Q: The target is the predicted cell-wall-anchored protein SasA (LPXTG motif) from Campylobacterales, possibly just one domain of it.

Target sequence: MFENCQNFDQPLDEWDVSSVESMYGMFQHCEYFDQPLDDWDVSSVKDMFCMFDGCKRFNQPLNDWDTSSVENMGCMFRDCSSFNQPLDNWDTSNVAKMGQMFSGCSRFNQNIDRWRISKVREAHSMFSGCDSLARRSRWYPD

Starting nanobody, numbered sequentially along the chain: DVQLQASGGGSVQAGGSLRLSCVASQNVSDFFRLGWYRQVPGSQRERVALILKNITLYAGSVEGRFTISRDNAKNSIYLQMNNLKPEDSAVYYCRARGRRAYWGQGTQVTVSS

Computed backbone of the complex, before any changes:
């Protein structure tokens, strides 16, 4: 979770993460974190649980990520109170867990109706505290 | 050390077609992200189309009209642009991202109404 500051001699978006399978809690509680990551090769990642949980300032584009291998997005943006980026390009066809994914994202207002949810088994409290969200996704139960 | 050379731009009437080509100095299979971007003066560069490892993505404004493809044997990336509109006028850039990102030189596309 905490990273060595000497390992930041170059921008994070230039890091080679192509072999990473788990980003579980990678930036969890990094309140000030807001660095570009959109160029990362996340195609091998299966687990993004709590990846940005508590990143209150985070608002970087992520819509070009290849999320096709991801199985767990639970709490991924929990309490990302500044986050409002499009995610409609994400391939969610393998995702089983989305519980609390946007809980506390008070500025989030993006259309994700196109997400495939056929494998989703957990989506509890996904939009709790999304005060700016004009409409919850069509596939989300009331 | 990777060179990308873009070509195929030009002037065309609305409704016309162009095909952009981008030749890389090394195997395009070495890159996990290949794409075309465009820029109108005074605006930020916009993603038009991407080939990723498992998916291909398009900007909503070009979906159904543009097709990105690659030819690994020729180390080339293509953008077939059909049913062109004046708002497609821009400088188009190819990009390849592996360990590092490399950009081609721009090629101008101008669509008259």
């Amino acid at each position: 979770m905490f990273e060595n500051c000497q390992n930041f001699d170059q921008p994070l978006d230039e890091w080679d993460v192509s072999s990473v399978e788990s980003m579980y809690g990678m930036f969890q509680h990094c309140e000030y974190f807001d660095q570009p990551l959109d160029d990362w090769d996340v195609s091998s990642v299966k687990d993004m649980f709590c990846m940005f949980d508590g990143c209150k300032r985070f608002n970087q584009p992520l819509n070009d990520w290849d999320t096709s291998s991801v199985e767990n997005m639970g709490c991924m943006f929990r309490d990302c109170s500044s986050f409002n980026q499009p995610l409609d390009n994400w391939d969610t066809s393998n995702v089983a867990k989305m519980g609390q994914m946007f809980s506390g994202c008070s500025r989030f207002n993006q259309n994700i109706d196109r997400w495939r949810i056929s494998k989703v088994r957990e989506a509890h409290s996904m939009f709790s505290g999304c005060d700016s969200l004009a409409r919850r996704s069509r596939w989300y139960p009331d | 050390d990777v060179q990308l050379q873009a070509s195929g731009g030009g002037s065309v009437q609305a409704g016309g077609s162009l095909r952009l080509s981008c030749v890389a100095s090394q195997n395009v299979s070495d890159f996990f992200r290949l794409g075309w971007y465009r820029q109108v003066p005074g605006s930020q560069r916009e993603r038009v189309a991407l080939i990723l490892k498992n998916i291909t993505l398009y900007a909503g404004s070009v979906e159904g009209r543009f097709t990105i493809s690659r030819d690994n044997a020729k180390n080339s990336i293509y953008l077939q642009m059909n049913n062109l509109k004046p708002e497609d006028s821009a400088v188009y850039y190819c990009r390849a991202r592996g360990r590092r990102a490399y950009w081609g030189q721009g090629t101008q596309v101008t669509v008259s109404s």

A: All structures and binding effects here are computed predictions, not measurements.

Q: I'm tempted to drop the first trial, L50I with I55M. Would that mean missing a better binder?

A: Yes, it is predicted to bind better, and becomes the parent sequence. In the nanobody's CDR2, Ile50 rests against target Asp64 and Met55 against target Asp66, as their predecessors did. The new shapes may fit more closely, but the contacts don't explain the gain or show which replacement matters.

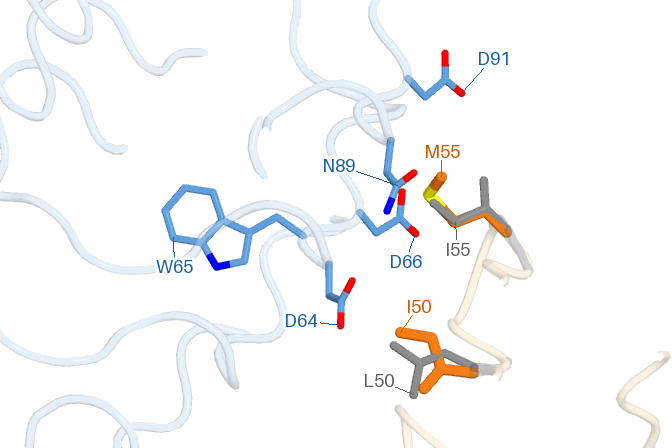
L50I and I55M near target Asp64, Trp65, Asp66 and Asn89, with old side chains gray, new ones orange and target residues blue. Here and below, any dashes link polar atoms that lie close in one sampled model; a bond that most other predictions lack is treated as absent in the text.

Q: Does L57Y with R95N give a gain in affinity?

A: No, predicted affinity falls sharply, and no reliable pose emerges. In the parent sequence, CDR2's Leu57 lies against target Asp64 and Asn89, while CDR3's Arg95 forms a salt bridge with target Asp39. Tyrosine adds bulk and asparagine removes the charge; either could be responsible.

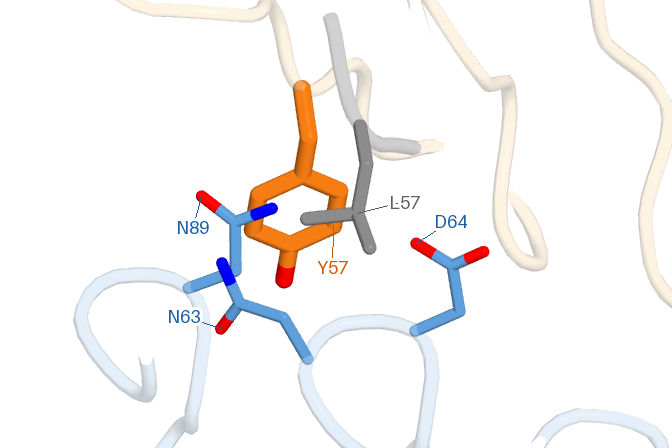
L57Y beside target Asn63, Asp64 and Asn89.

Q: Is R33S likely to make the binder stickier?

A: No, it is modelled as far less sticky, with no dependable placement. Arg33 in CDR1 pairs with target Asp39 and hydrogen-bonds to the backbone of target Asp38 and Asp64. Short, neutral serine presumably cannot link those loop residues.

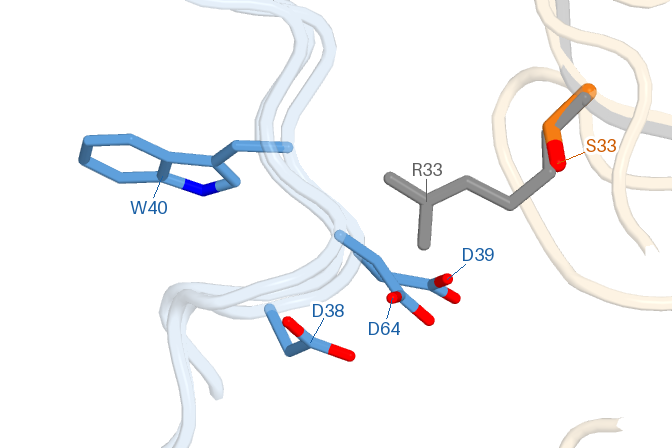
R33S laid onto the earlier pose, with target Asp38, Asp39, Trp40 and Asp64.

Q: Would skipping R33Y with L57V mean missing a better binder?

A: No, predicted binding declines steeply and the pose is uncertain. Tyrosine is larger than serine but still lacks Arg33's charge. Valine also shortens the side chain facing target Asp64 and Asn89, so the effects can't be separated.

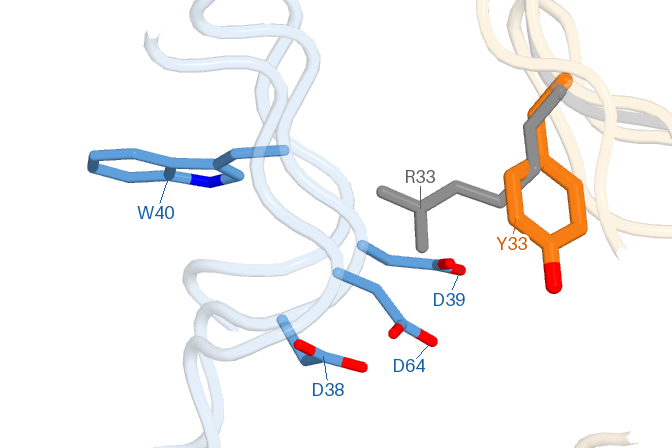
R33Y laid onto the earlier pose, with target Asp38, Asp39, Trp40 and Asp64.

Q: Is R95K a gain-of-affinity replacement?

A: No, computed affinity drops heavily, without a trustworthy pose. Lysine keeps the positive charge, so the salt bridge to target Asp39 probably also depends on arginine's reach or its flat guanidinium group, which can engage both carboxylate oxygens.

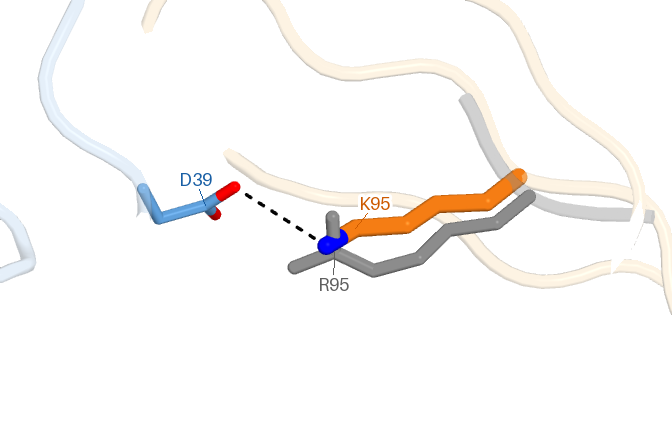
R95K beside target Asp39.

Q: Are V28I, N54R and R97K together likely to make it stickier?

A: Yes, likely stickier, and all three enter the parent sequence. In CDR2, Asn54 hydrogen-bonds to target Asp66 and Ser68. Arg54 instead forms a salt bridge with Asp66 and hydrogen-bonds to Ser68, Ser69 and the backbone of Ser43, which plausibly suits this acidic, serine-rich patch.

In CDR3, Lys97 still touches target Asp39 but gives up Arg97's salt bridge there and its bond to the target's Asp13 backbone. CDR1's position 28 has no lasting target contact before or after. This trial can't apportion the credit.

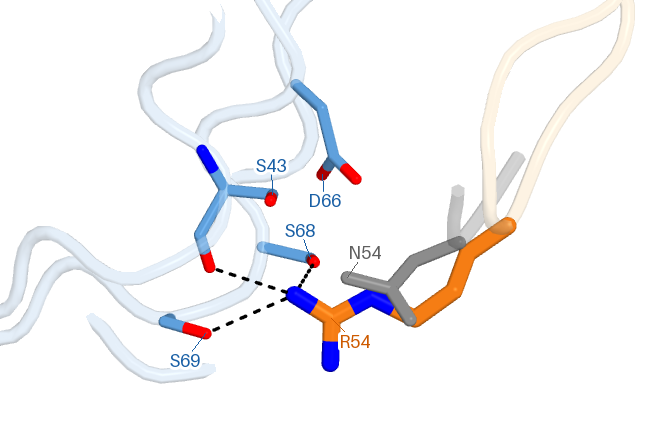
N54R among target Ser43, Asp66, Ser68 and Ser69.

Q: If I leave out L52G, do I miss a better binder?

A: Yes, predicted binding improves, so it joins the parent sequence. By now CDR2's Leu52 only grazes target Asp64 and Asp66. Gly52 makes no stable contact, but nanobody Met55 now also reaches target Trp65. Removing the side chain may let the loop settle closer.

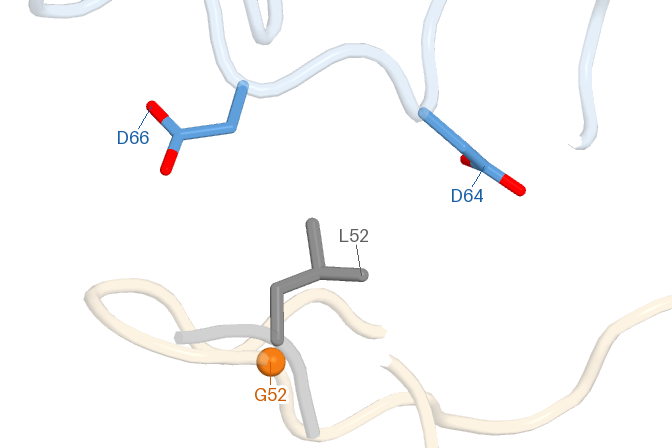
L52G near target Asp64 and Asp66.

Q: Does R100H raise affinity?

A: No, predicted affinity is about the same, and the parent sequence stays. Arginine and histidine at this CDR3 position both just brush Glu14 in a target helix, suggesting that the charge contributes little.

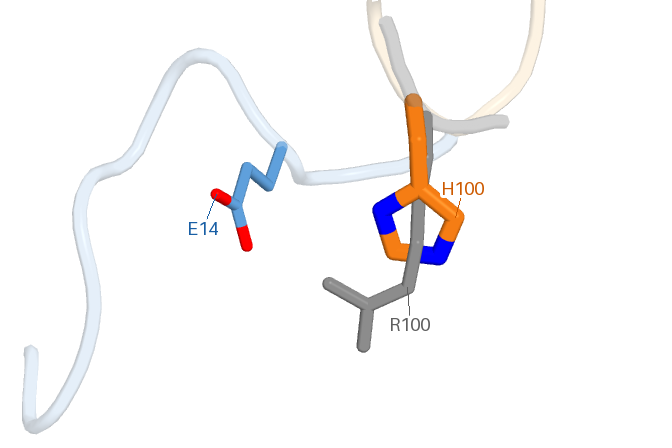
R100H near target Glu14.

Q: Should F32L, R54Y and R100A together make it stickier?

A: No, it is expected to be much less sticky, and the pose changes. CDR1's Phe32 lies against target Trp40 and Asp41, whereas Leu32 keeps only Asp41. Tyr54 loses Arg54's salt bridge and serine bonds, instead touching target Asp64 and Asn89, with a backbone hydrogen bond to Asp64. Ala100 loses the faint Glu14 contact. The losses at 32 and 54 look more serious, but neither is isolated.

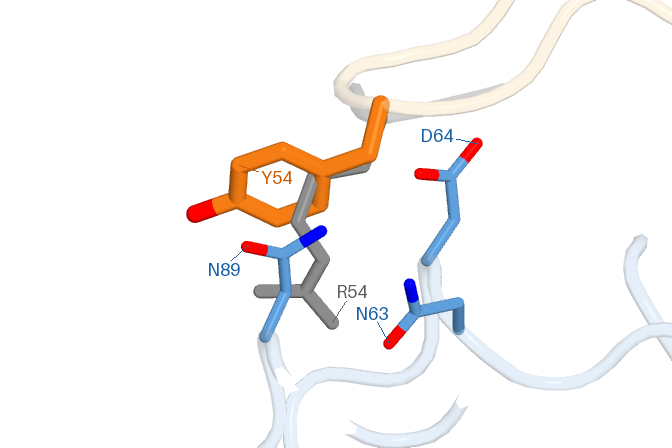
R54Y with the old binder laid onto the new pose, near target Asn63, Asp64 and Asn89.

Q: I'm tempted to drop the combination of F32A, R33Y and R54Q. Would I miss a better binder?

A: No, modelled binding is far weaker, with no convincing pose. The ring against target Trp40 goes, along with the charges that pair with target Asp39 and Asp66. Any of these losses could contribute.

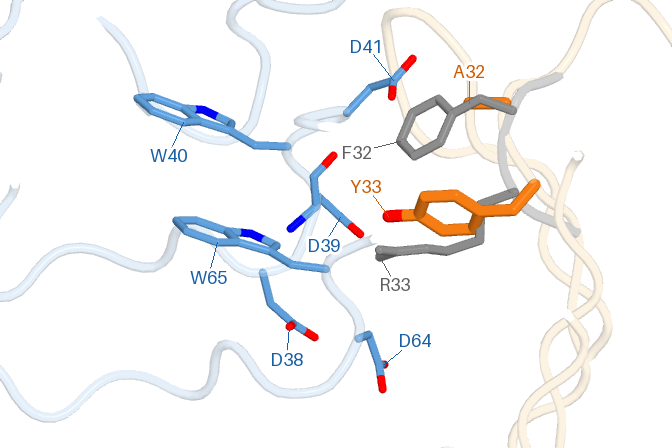
R33Y and F32A laid onto the earlier pose, with target Asp38, Asp39, Trp40, Asp41 and Asp64.

Q: Is R100A alone a gain-of-affinity replacement?

A: No, computed affinity is essentially unchanged, and it isn't carried forward. The light touch on target Glu14 disappears, while nanobody Arg99 gains a contact with target Asp16. This points to F32L, R54Y or both for the earlier trio's decline.

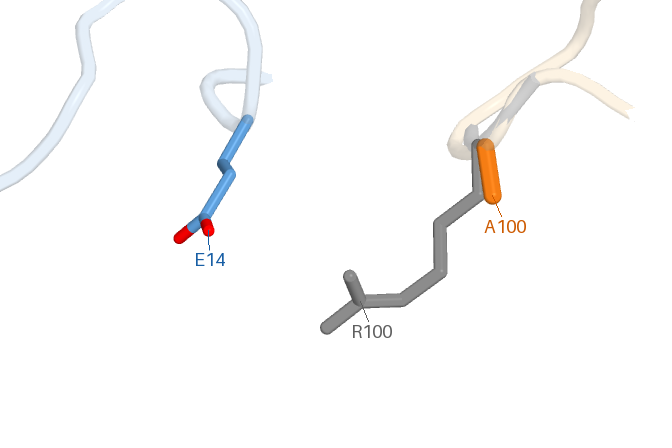
R100A near target Glu14.

Q: Is R33L likely to make it stickier?

A: No, likely far less sticky, and its placement is unreliable. Leucine offers neither a charge for target Asp39 nor side-chain hydrogen bonds for the Asp38 and Asp64 backbone. As with serine and tyrosine, arginine's chemistry seems to be what is missing.

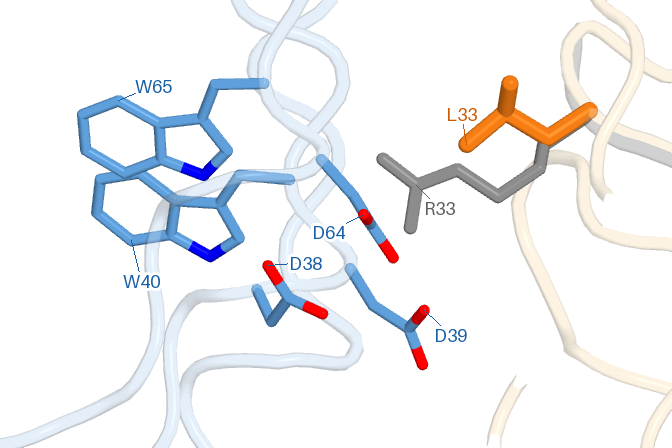
R33L laid onto the earlier pose, with target Asp38, Asp39, Trp40 and Asp64.

Q: Would passing over I50R, L57E and R100Y together cost me a better binder?

A: No, predicted binding is much poorer, and no credible pose is found. Ile50 and Leu57 both rest against target Asp64. Glu57 might repel it, and Arg50 might crowd a spot where the framework's Arg47 already supplies a salt bridge. Tyr100 adds a ring near target Glu14. The individual effects are unresolved.

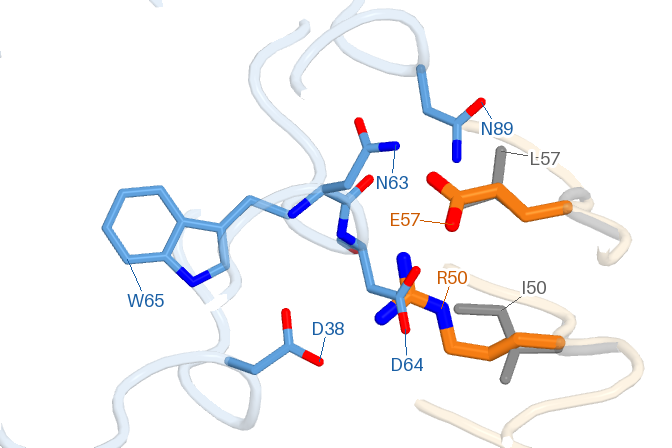
I50R and L57E laid onto the earlier pose, with target Asp38, Asn63, Asp64, Trp65 and Asn89.

Q: Does K97R improve affinity?

A: No, it reduces predicted affinity, so Lys97 stays. Lysine simply lies against target Asp39, while arginine adds a salt bridge to it and hydrogen bonds to the target backbone at Asp13 and Asp39. Those contacts don't explain the decline. Perhaps Asp39, already paired with nanobody Arg33 and Arg95, accommodates another arginine poorly.

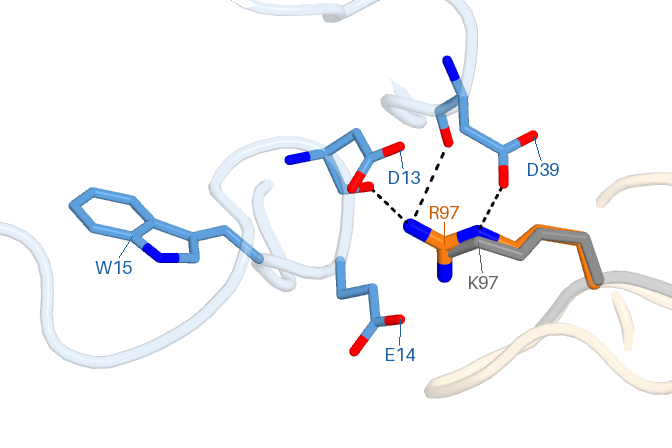
K97R beside target Asp13, Glu14, Trp15 and Asp39.

Q: Is M55R likely to make the binder stickier?

A: No, it is modelled as less sticky. Met55 nestles against target Trp65 and Asp66, whereas Arg55 hydrogen-bonds to the backbone of Trp65 and Asn89. Those bonds apparently don't repay the lost packing.

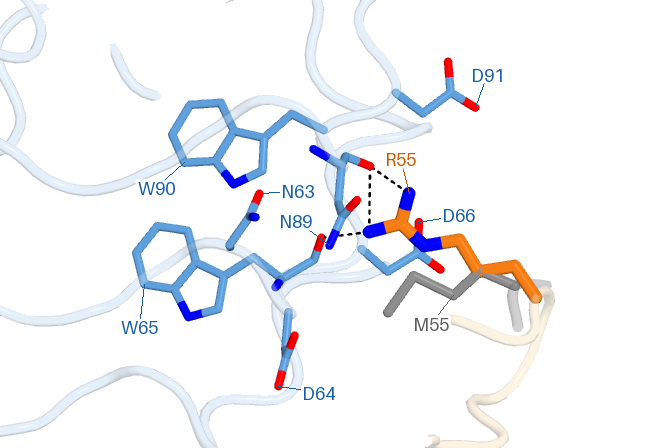
M55R near target Asp64, Trp65, Asp66 and Asn89.

Q: Which design is best overall?

A: The one carrying V28I, L50I, L52G, N54R, I55M and R97K. It is predicted to bind far better than the start, with a confidently modelled interface.

Its sequence: DVQLQASGGGSVQAGGSLRLSCVASQNISDFFRLGWYRQVPGSQRERVAIIGKRMTLYAGSVEGRFTISRDNAKNSIYLQMNNLKPEDSAVYYCRAKGRRAYWGQGTQVTVSS

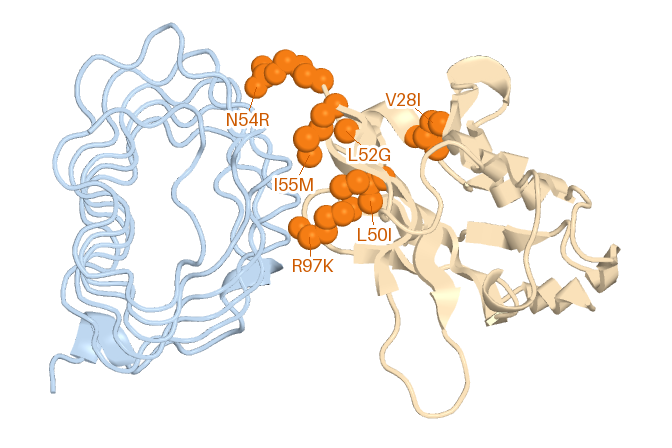
The whole final complex, with the target pale blue, the nanobody pale orange and side chains that differ from the start as orange spheres.

Q: What does this target want from a binder?

A: The predictions favor well-placed positive charges against its aspartate-rich loops. The clearest needs are nanobody Arg33 and Arg95, both paired with target Asp39; even lysine does poorly at 95. Arg54 serves target Asp66 and nearby serines, though it is never tested alone. Arg47 and Lys53, never varied, pair with target Asp64 and Asp41.

Around these charges, the best model has nonpolar packing: Phe32 on target Trp40, Ile50 and Leu57 on Asp64, and Met55 on Trp65. Only for Met55 does a single replacement support that preference. Glycine is favored over leucine at 52, and position 100 tolerates histidine or alanine.

The predictions argue against replacing Arg33 or Arg95, and against adding arginine simply because the target is acidic. At 55 and 97, it makes more polar contacts yet lowers predicted affinity.